Scientist: This site on a putative zinc ribbon domain-containing protein from Flavobacterium mixes oily side chains with charged groups and exposed backbone. A binder has to cover the former without leaving the latter short of hydrogen bonds.

The target is: MENRISCQSCSMPLDAIALQGTEKNGLKSKDYCKYCFNDGAFKNPEMNLEEMKINVKNKLKKLAINEDSIQKTVNILPTLIRWKSS

The starting 88-residue minibinder is: SSFEDLSEDEKQVARAVLEAALDGGAPPLDENGKLVVTPEVFEYYVEKAAERFGSKEKARKFAEKFVKENPDGKVLMEVLAMVYDPNQ

Modelled complex:
């Protein structure tokens, strides 16, 4: 089984509607999770790609996630919609 | 129940599910954040957890216990929040 939907800002799996962020009109975002995106705007608009990589990496390390999964997650970030257009 | 309240074996199940989700699997959550346990989904996560437990049989045992004791998906949602919620 493959995850086909992820947050285009932080890579969080986004298959569950409860994890989706919201557009300005209140509808669920199909691209961004609730931790990145609310009311049509990024919650941390000044964060850059390298800061996002460090944040996700450090939090996964705190949970004792294996290094291969951490590296795969960090390597996905530059390909996401939020970051590839900067 | 919070992630910190889990036994070490239950924490290892939660970690394995997160690792599998990061590796391209969907988290076993429905659209309302409730745990999805079909035979196909369950076996997939047992296979992924086998590495952490050192055997498929141990992985199945602890995954069955995890699902029985945590059927509502709240622990998995909390684990995702621990990574992705800046207020965690």
């Amino acid at each position: 089984m493959e995850n086909r939907i992820s947050c285009q800002s932080c890579s969080m799996p986004l298959d569950a509607i409860a994890l989706q962020g919201t557009e300005k009109n209140g509808l669920k975002s199909k691209d961004y999770c609730k931790y990145c995106f609310n009311d049509g705007a990024f919650k941390n608009p000044e964060m850059n790609l390298e800061e996002m990589k460090i944040n996700v990496k450090n939090k996964l390390k705190k949970l004792a996630i294996n290094e291969d999964s951490i590296q795969k997650t960090v390597n996905i970030l530059p390909t996401l919609i939020r970051w590839k257009s900067s | 129940s919070s992630f910190e309240d889990l036994s070490e074996d239950e924490k290892q199940v939660a970690r394995a599910v997160l690792e599998a989700a990061l590796d391209g699997g969907a988290p076993p959550l429905d659209e309302n954040g409730k745990l999805v346990v079909t035979p196909e989904v369950f076996e997939y996560y047992v296979e992924k957890a086998a590495e952490r437990f050192g055997s498929k049989e141990k992985a199945r045992k602890f995954a069955e216990k995890f699902v029985k004791e945590n059927p509502d998906g709240k622990v998995l949602m909390e684990v995702l929040a621990m990574v992705y919620d800046p207020n965690q």

How do they meet?

Colleague: The binder's first and fourth helices lie against the target's helical L60 and L63 and nearby loops, while the loop after its first helix reaches the target's P13 to I17 stretch. All structures and changes in binding here are computed, with no measurement to confirm them. Each trial mutates the running best, initially this starting binder.

Scientist: Does the E19W and L22G variant represent an improvement in binding?

Colleague: No, a large predicted regression. Binder E19 lies against target I65 and hydrogen-bonds to N66, while binder L22 covers target L60. The variant cannot be placed reliably, so its contacts are unknown. Tryptophan may forfeit those bonds, and glycine may leave a gap or loosen the helix.

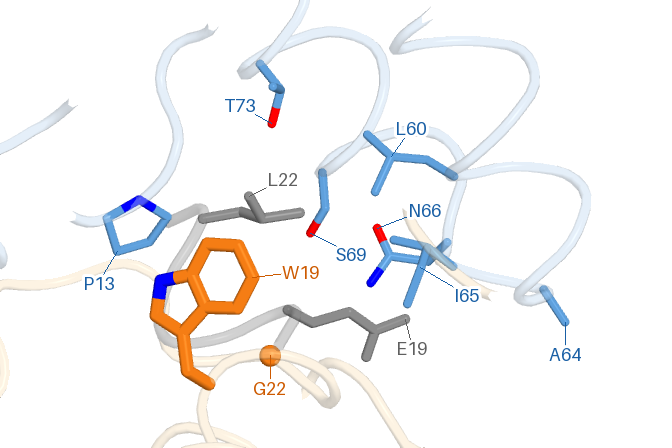
E19W and L22G are overlaid on the earlier pose near target L60, I65 and N66, with old side chains gray, new ones orange and target residues blue. Throughout, dashed lines are the polar contacts of just the one model drawn; the description keeps to bonds found in a majority of the models.

Scientist: Where does E31K with D85F land relative to the running best?

Colleague: Above it in the predictions, so both carry forward. Binder K31 keeps its predecessor's contact with target I17 and adds a hydrogen bond between their backbones. Binder F85, like the aspartate, rests on target Y35 and bonds through its backbone to K59. Elsewhere, binder L22 and D23 engage target S69. Neither mutation can be credited alone.

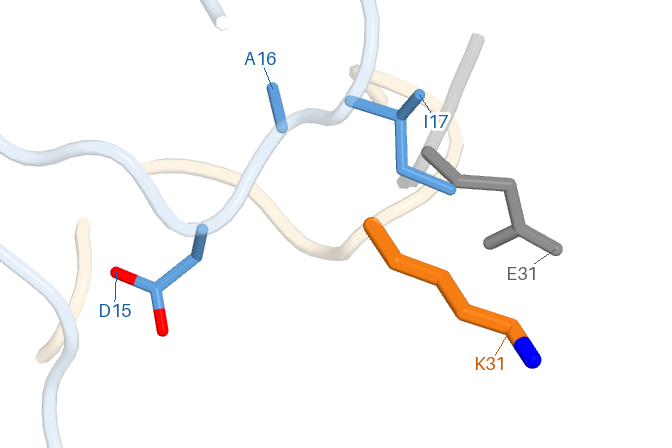
E31K is shown beside target D15, A16 and I17.

Scientist: Does A21K make this binder stickier?

Colleague: No, it is predicted to be less sticky. Binder A21, in the first helix, makes a backbone hydrogen bond to target R4. Lysine leans on target P13 instead, and binder P27 loses contact with R4 too. The longer side chain may disturb a close fit.

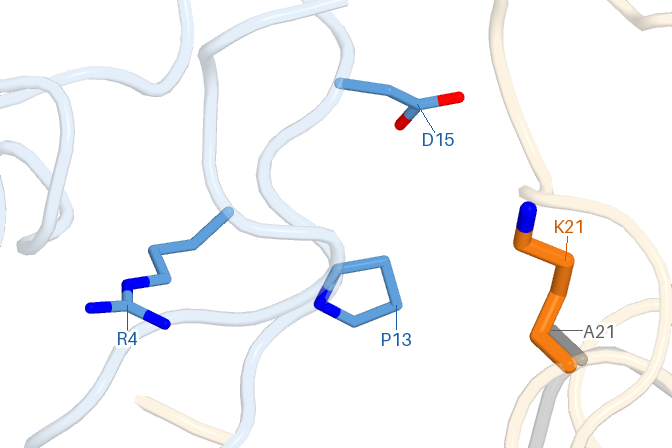
A21K is shown with target R4, P13 and D15.

Scientist: Do V79A and A81L improve complementarity at the interface?

Colleague: No, modelled binding worsens. In the binder's fourth helix, position 79 only grazes target L63 before and after, and position 81 stays against target Y35. Binder V83 gains target L63 while binder L29 loses target A16, which does not clearly explain the decline.

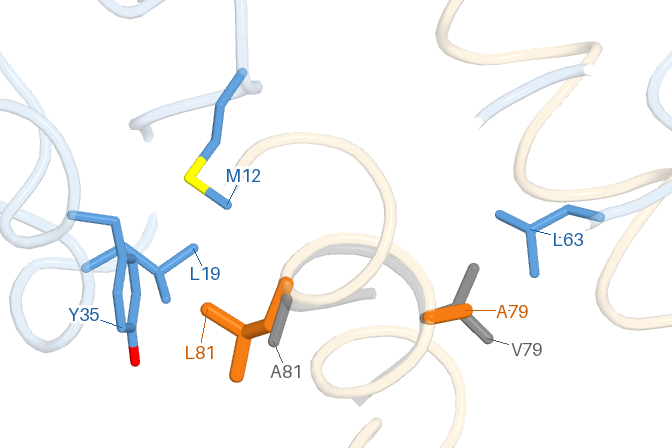
V79A and A81L appear with target M12, L19, Y35 and L63.

Scientist: Is D30E an improvement in binding?

Colleague: No, the computed regression is large. This binder loop residue goes from brushing target D15 and A16 to brushing only D15. Further off, binder F3, L22 and P27 lose target L63, S69 and R4 respectively. With the charge unchanged, the extra methylene may be altering the loop's shape.

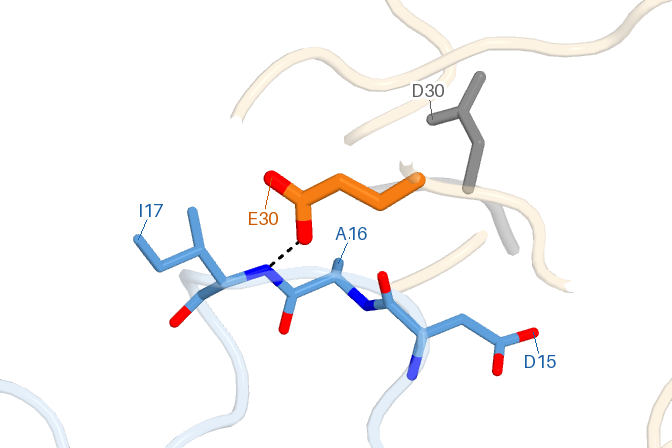
D30E is shown near target D15, A16 and I17.

Scientist: Where does A21E fall against the running best?

Colleague: Far below it, by prediction. Like lysine, glutamate trades the backbone bond to target R4 for contact with P13. Since both charges do poorly, size is a plausible shared problem, though the contacts do not explain why glutamate fares worse.

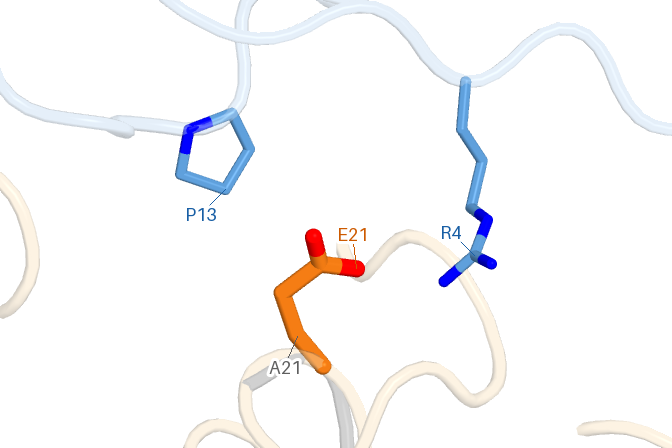
A21E appears beside target R4 and P13.

Scientist: Do E40R and Y84E make the binder stickier?

Colleague: No, it is expected to be much less sticky. Binder E40, in the second helix, has no consistent partner, whereas Y84, in the fourth, nestles against target C10, S11 and M12. No dependable arrangement emerges for the variant. Replacing that ring with a charge is the likelier cause, but it is not tested alone.

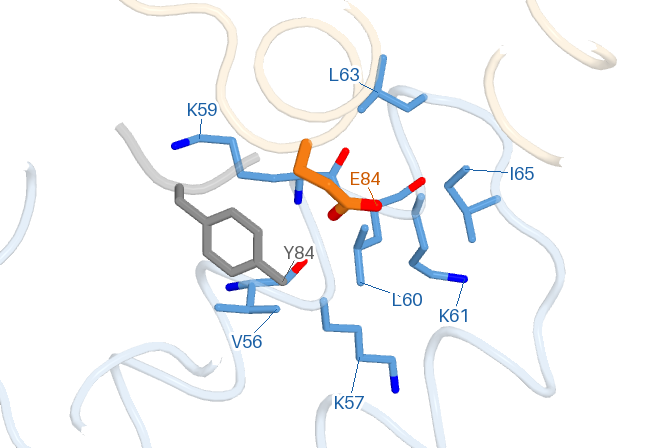
Y84E is overlaid on the earlier pose, with target V56, K59, L60 and L63.

Scientist: Does F85L improve complementarity with the target?

Colleague: Yes, predicted binding improves, and this becomes the running best. Both residues at this binder loop position touch target Y35 and bond through their backbone to K59. The smaller leucine may sit more comfortably, but the unchanged contacts leave the reason open.

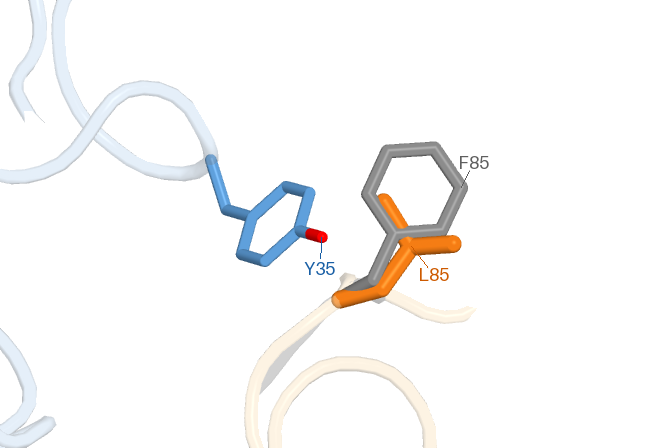
F85L is shown against target Y35.

Scientist: Does the R15N and A21G variant represent an improvement?

Colleague: No, predicted binding falls sharply. In the binder's first helix, N15 keeps the hydrogen bond to target L63's backbone, but lies against L63 where arginine covers A64 and I65. Binder G21 retains the bond to target R4. Shorter reach or a floppier helix could be responsible, as both new residues are poor helix formers.

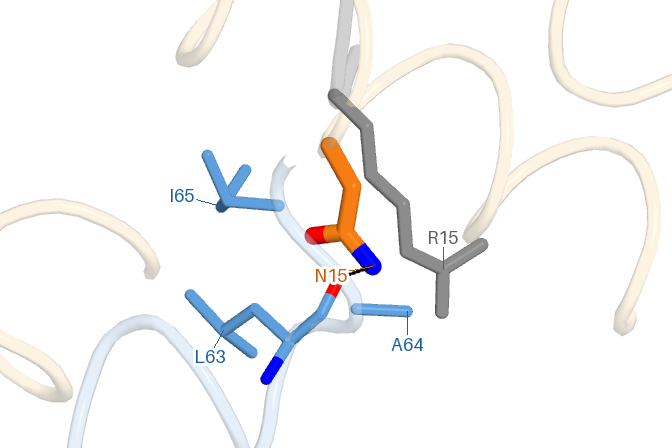
R15N appears with target L63, A64 and I65.

Scientist: Where do G24A and P27Y land relative to the running best?

Colleague: Far below it in computed binding. In the binder's loop, G24 bonds through its backbone to target R4, while alanine merely skims target K72. Binder Y27 keeps target D15 and reaches P13, A16 and L19, but gives up R4, and binder P28 and L29 lose contacts. Glycine and proline may set a loop shape that added surface cannot replace.

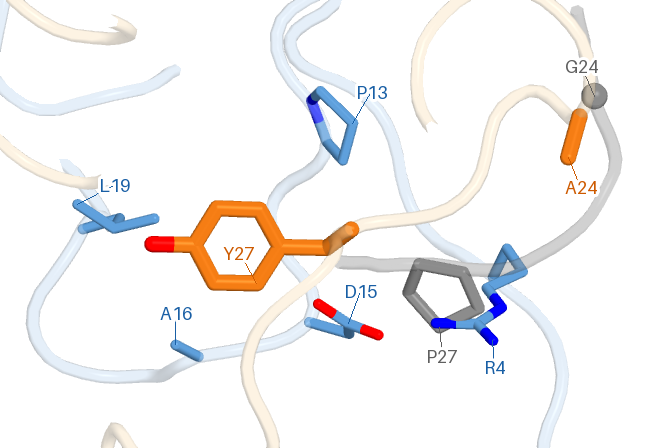
G24A and P27Y are shown with target R4, P13, D15, A16 and L19.

Scientist: Does A26R make the binder stickier?

Colleague: No, far less sticky in the predictions. Binder A26 lightly touches target M1 and R4 from the same loop, while arginine finds no lasting partner. Binder L29, L80 and Y84 also lose contacts. Repulsion from target R4 or simple crowding might displace the loop.

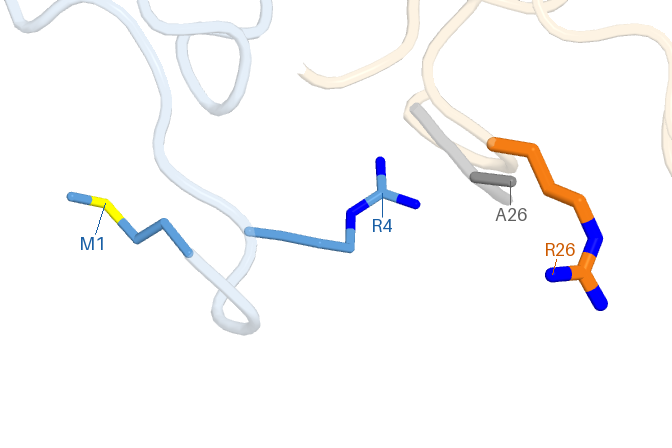
A26R is shown near target M1 and R4.

Scientist: Do L22S and L85W improve the fit at the interface?

Colleague: No, modelled binding worsens greatly. Binder S22 hydrogen-bonds to target S69 but abandons leucine's contact with target L60, and binder D23 loses its own bond to S69. Binder W85 spans target Y35 and C36 without the backbone bond to K59. Either the lost nonpolar cover or the added bulk could be costly.

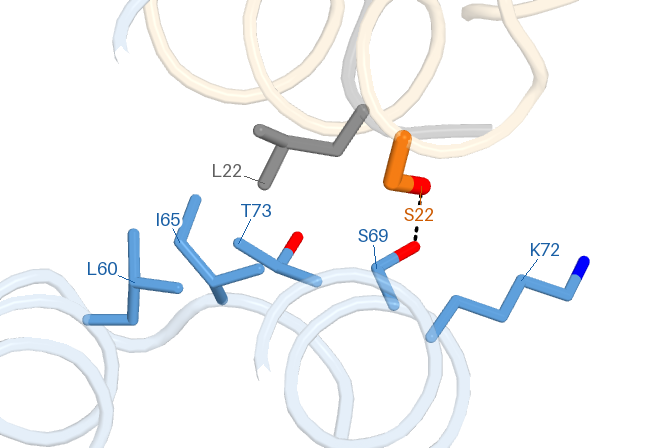
L22S appears with target L60, I65 and S69.

Scientist: Is the L76M and L85D variant an improvement?

Colleague: Yes, a predicted improvement, and both mutations are kept. Binder position 76, in the fourth helix, has no persistent target contact with either residue. Binder D85 preserves leucine's contacts with target Y35 and K59. Elsewhere, binder G25 gains a backbone bond to target R4, and binder Y84 reaches target V56. Methionine might adjust the binder's internal packing, but its effect is not isolated.

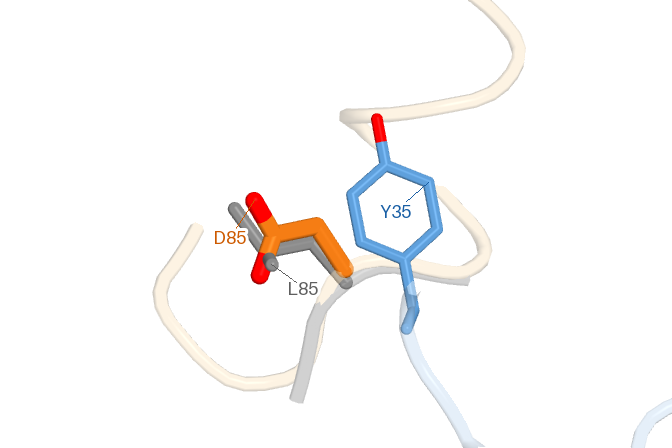
L85D is shown beside target Y35.

Scientist: Where does R15K with Y84F stand against the running best?

Colleague: On par in predicted binding, so the running best stays. Binder K15 keeps the bond to target L63's backbone and the contact with I65. Binder F84 still covers target C10, S11, M12 and V56, though not P13. Unless the two effects cancel, tyrosine's hydroxyl seems dispensable.

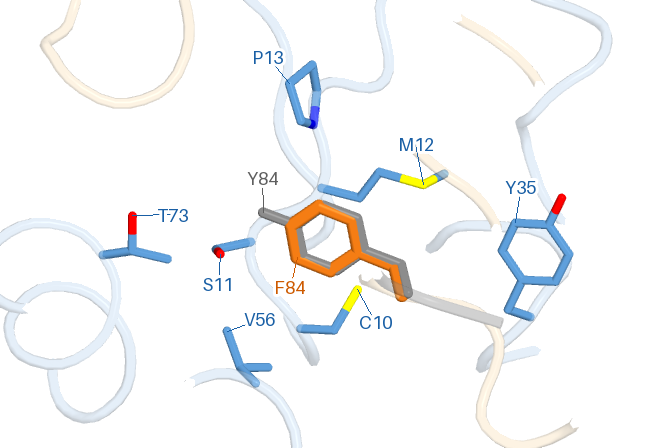
Y84F appears with target C10, S11, M12, P13 and V56.

Scientist: Do R15F and V83Q make this binder stickier?

Colleague: No, it is computed to be much less sticky. Binder F15 touches target L63 but loses the hydrogen bond there, along with A64 and I65. Binder Q83 keeps valine's contacts with target K59 and L60 and adds bonds to the backbone of V56 and L60. These may not repay stripping water from an amide, though either mutation could drive the loss.

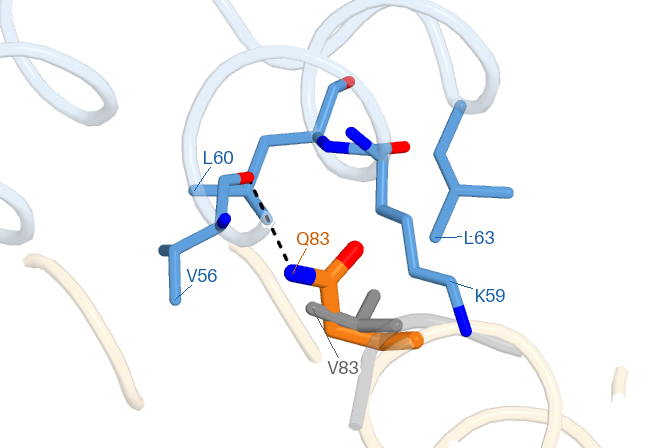
V83Q is shown with target V56, K59, L60 and L63.

Scientist: Do E19I and V83W improve complementarity?

Colleague: No, predicted binding is far worse, and the variant's placement is too uncertain to read contacts. Isoleucine's side chain cannot reproduce binder E19's hydrogen bonds to target N66, and tryptophan may overfill the space where binder V83 meets target K59 and L60.

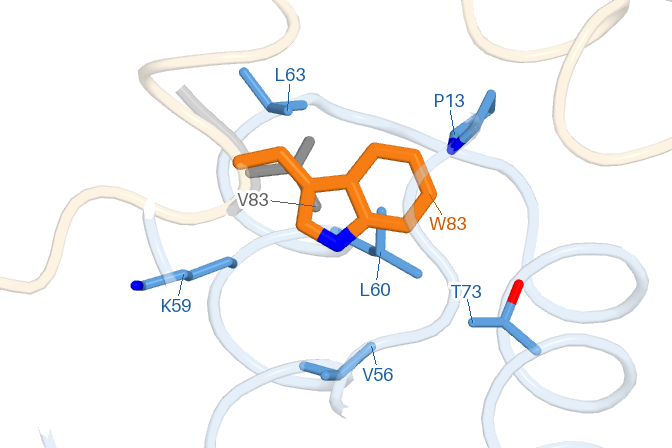
V83W is overlaid on the earlier pose near target V56, K59, L60 and L63.

Scientist: Which design is best overall?

Colleague: The one from the L76M and L85D trial, which is predicted to bind far better than the start. With position 85 back at aspartate, it differs from the start only by E31K and L76M.

Its sequence is: SSFEDLSEDEKQVARAVLEAALDGGAPPLDKNGKLVVTPEVFEYYVEKAAERFGSKEKARKFAEKFVKENPDGKVMMEVLAMVYDPNQ

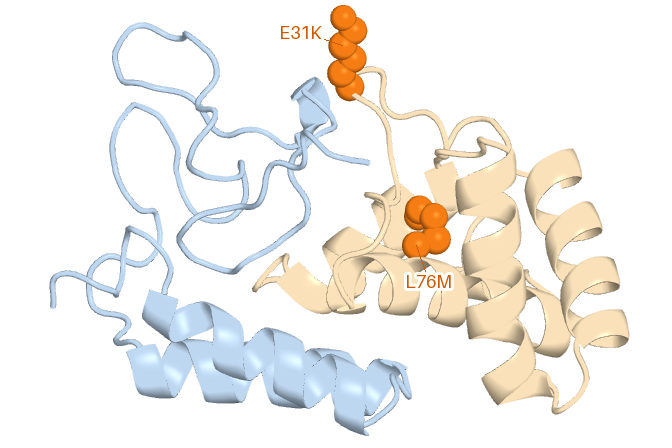
The whole final complex shows the target in pale blue and the binder in pale orange, with side chains that differ from the start as orange spheres.

Scientist: So what does this target want from a binder?

Colleague: The predictions favor a nonpolar center edged with hydrogen bonds. Binder L22 and V83 supply aliphatic side chains against target L60, and an aromatic ring at binder position 84 covers target C10 to M12. At the edge, they favor a long hydrogen-bond donor, arginine or apparently lysine, at binder position 15 for target L63's backbone, and binder E19 for target N66. These preferences rest on paired mutations, so each is tentative.

Near target R4, the predictions favor small residues, binder A21 and A26, and a loop that retains G24, P27 and D30. They also favor the combination of binder K31, bonded to target I17's backbone, and binder M76. Binder position 85 accepts aspartate or leucine against target Y35, with leucine preferred over phenylalanine.

They argue against long charged side chains at binder positions 21 and 26, lengthening D30, and probably polar replacements or oversized rings in the center. Added contacts alone are a poor guide, since several variants gain some and still fall in predicted binding.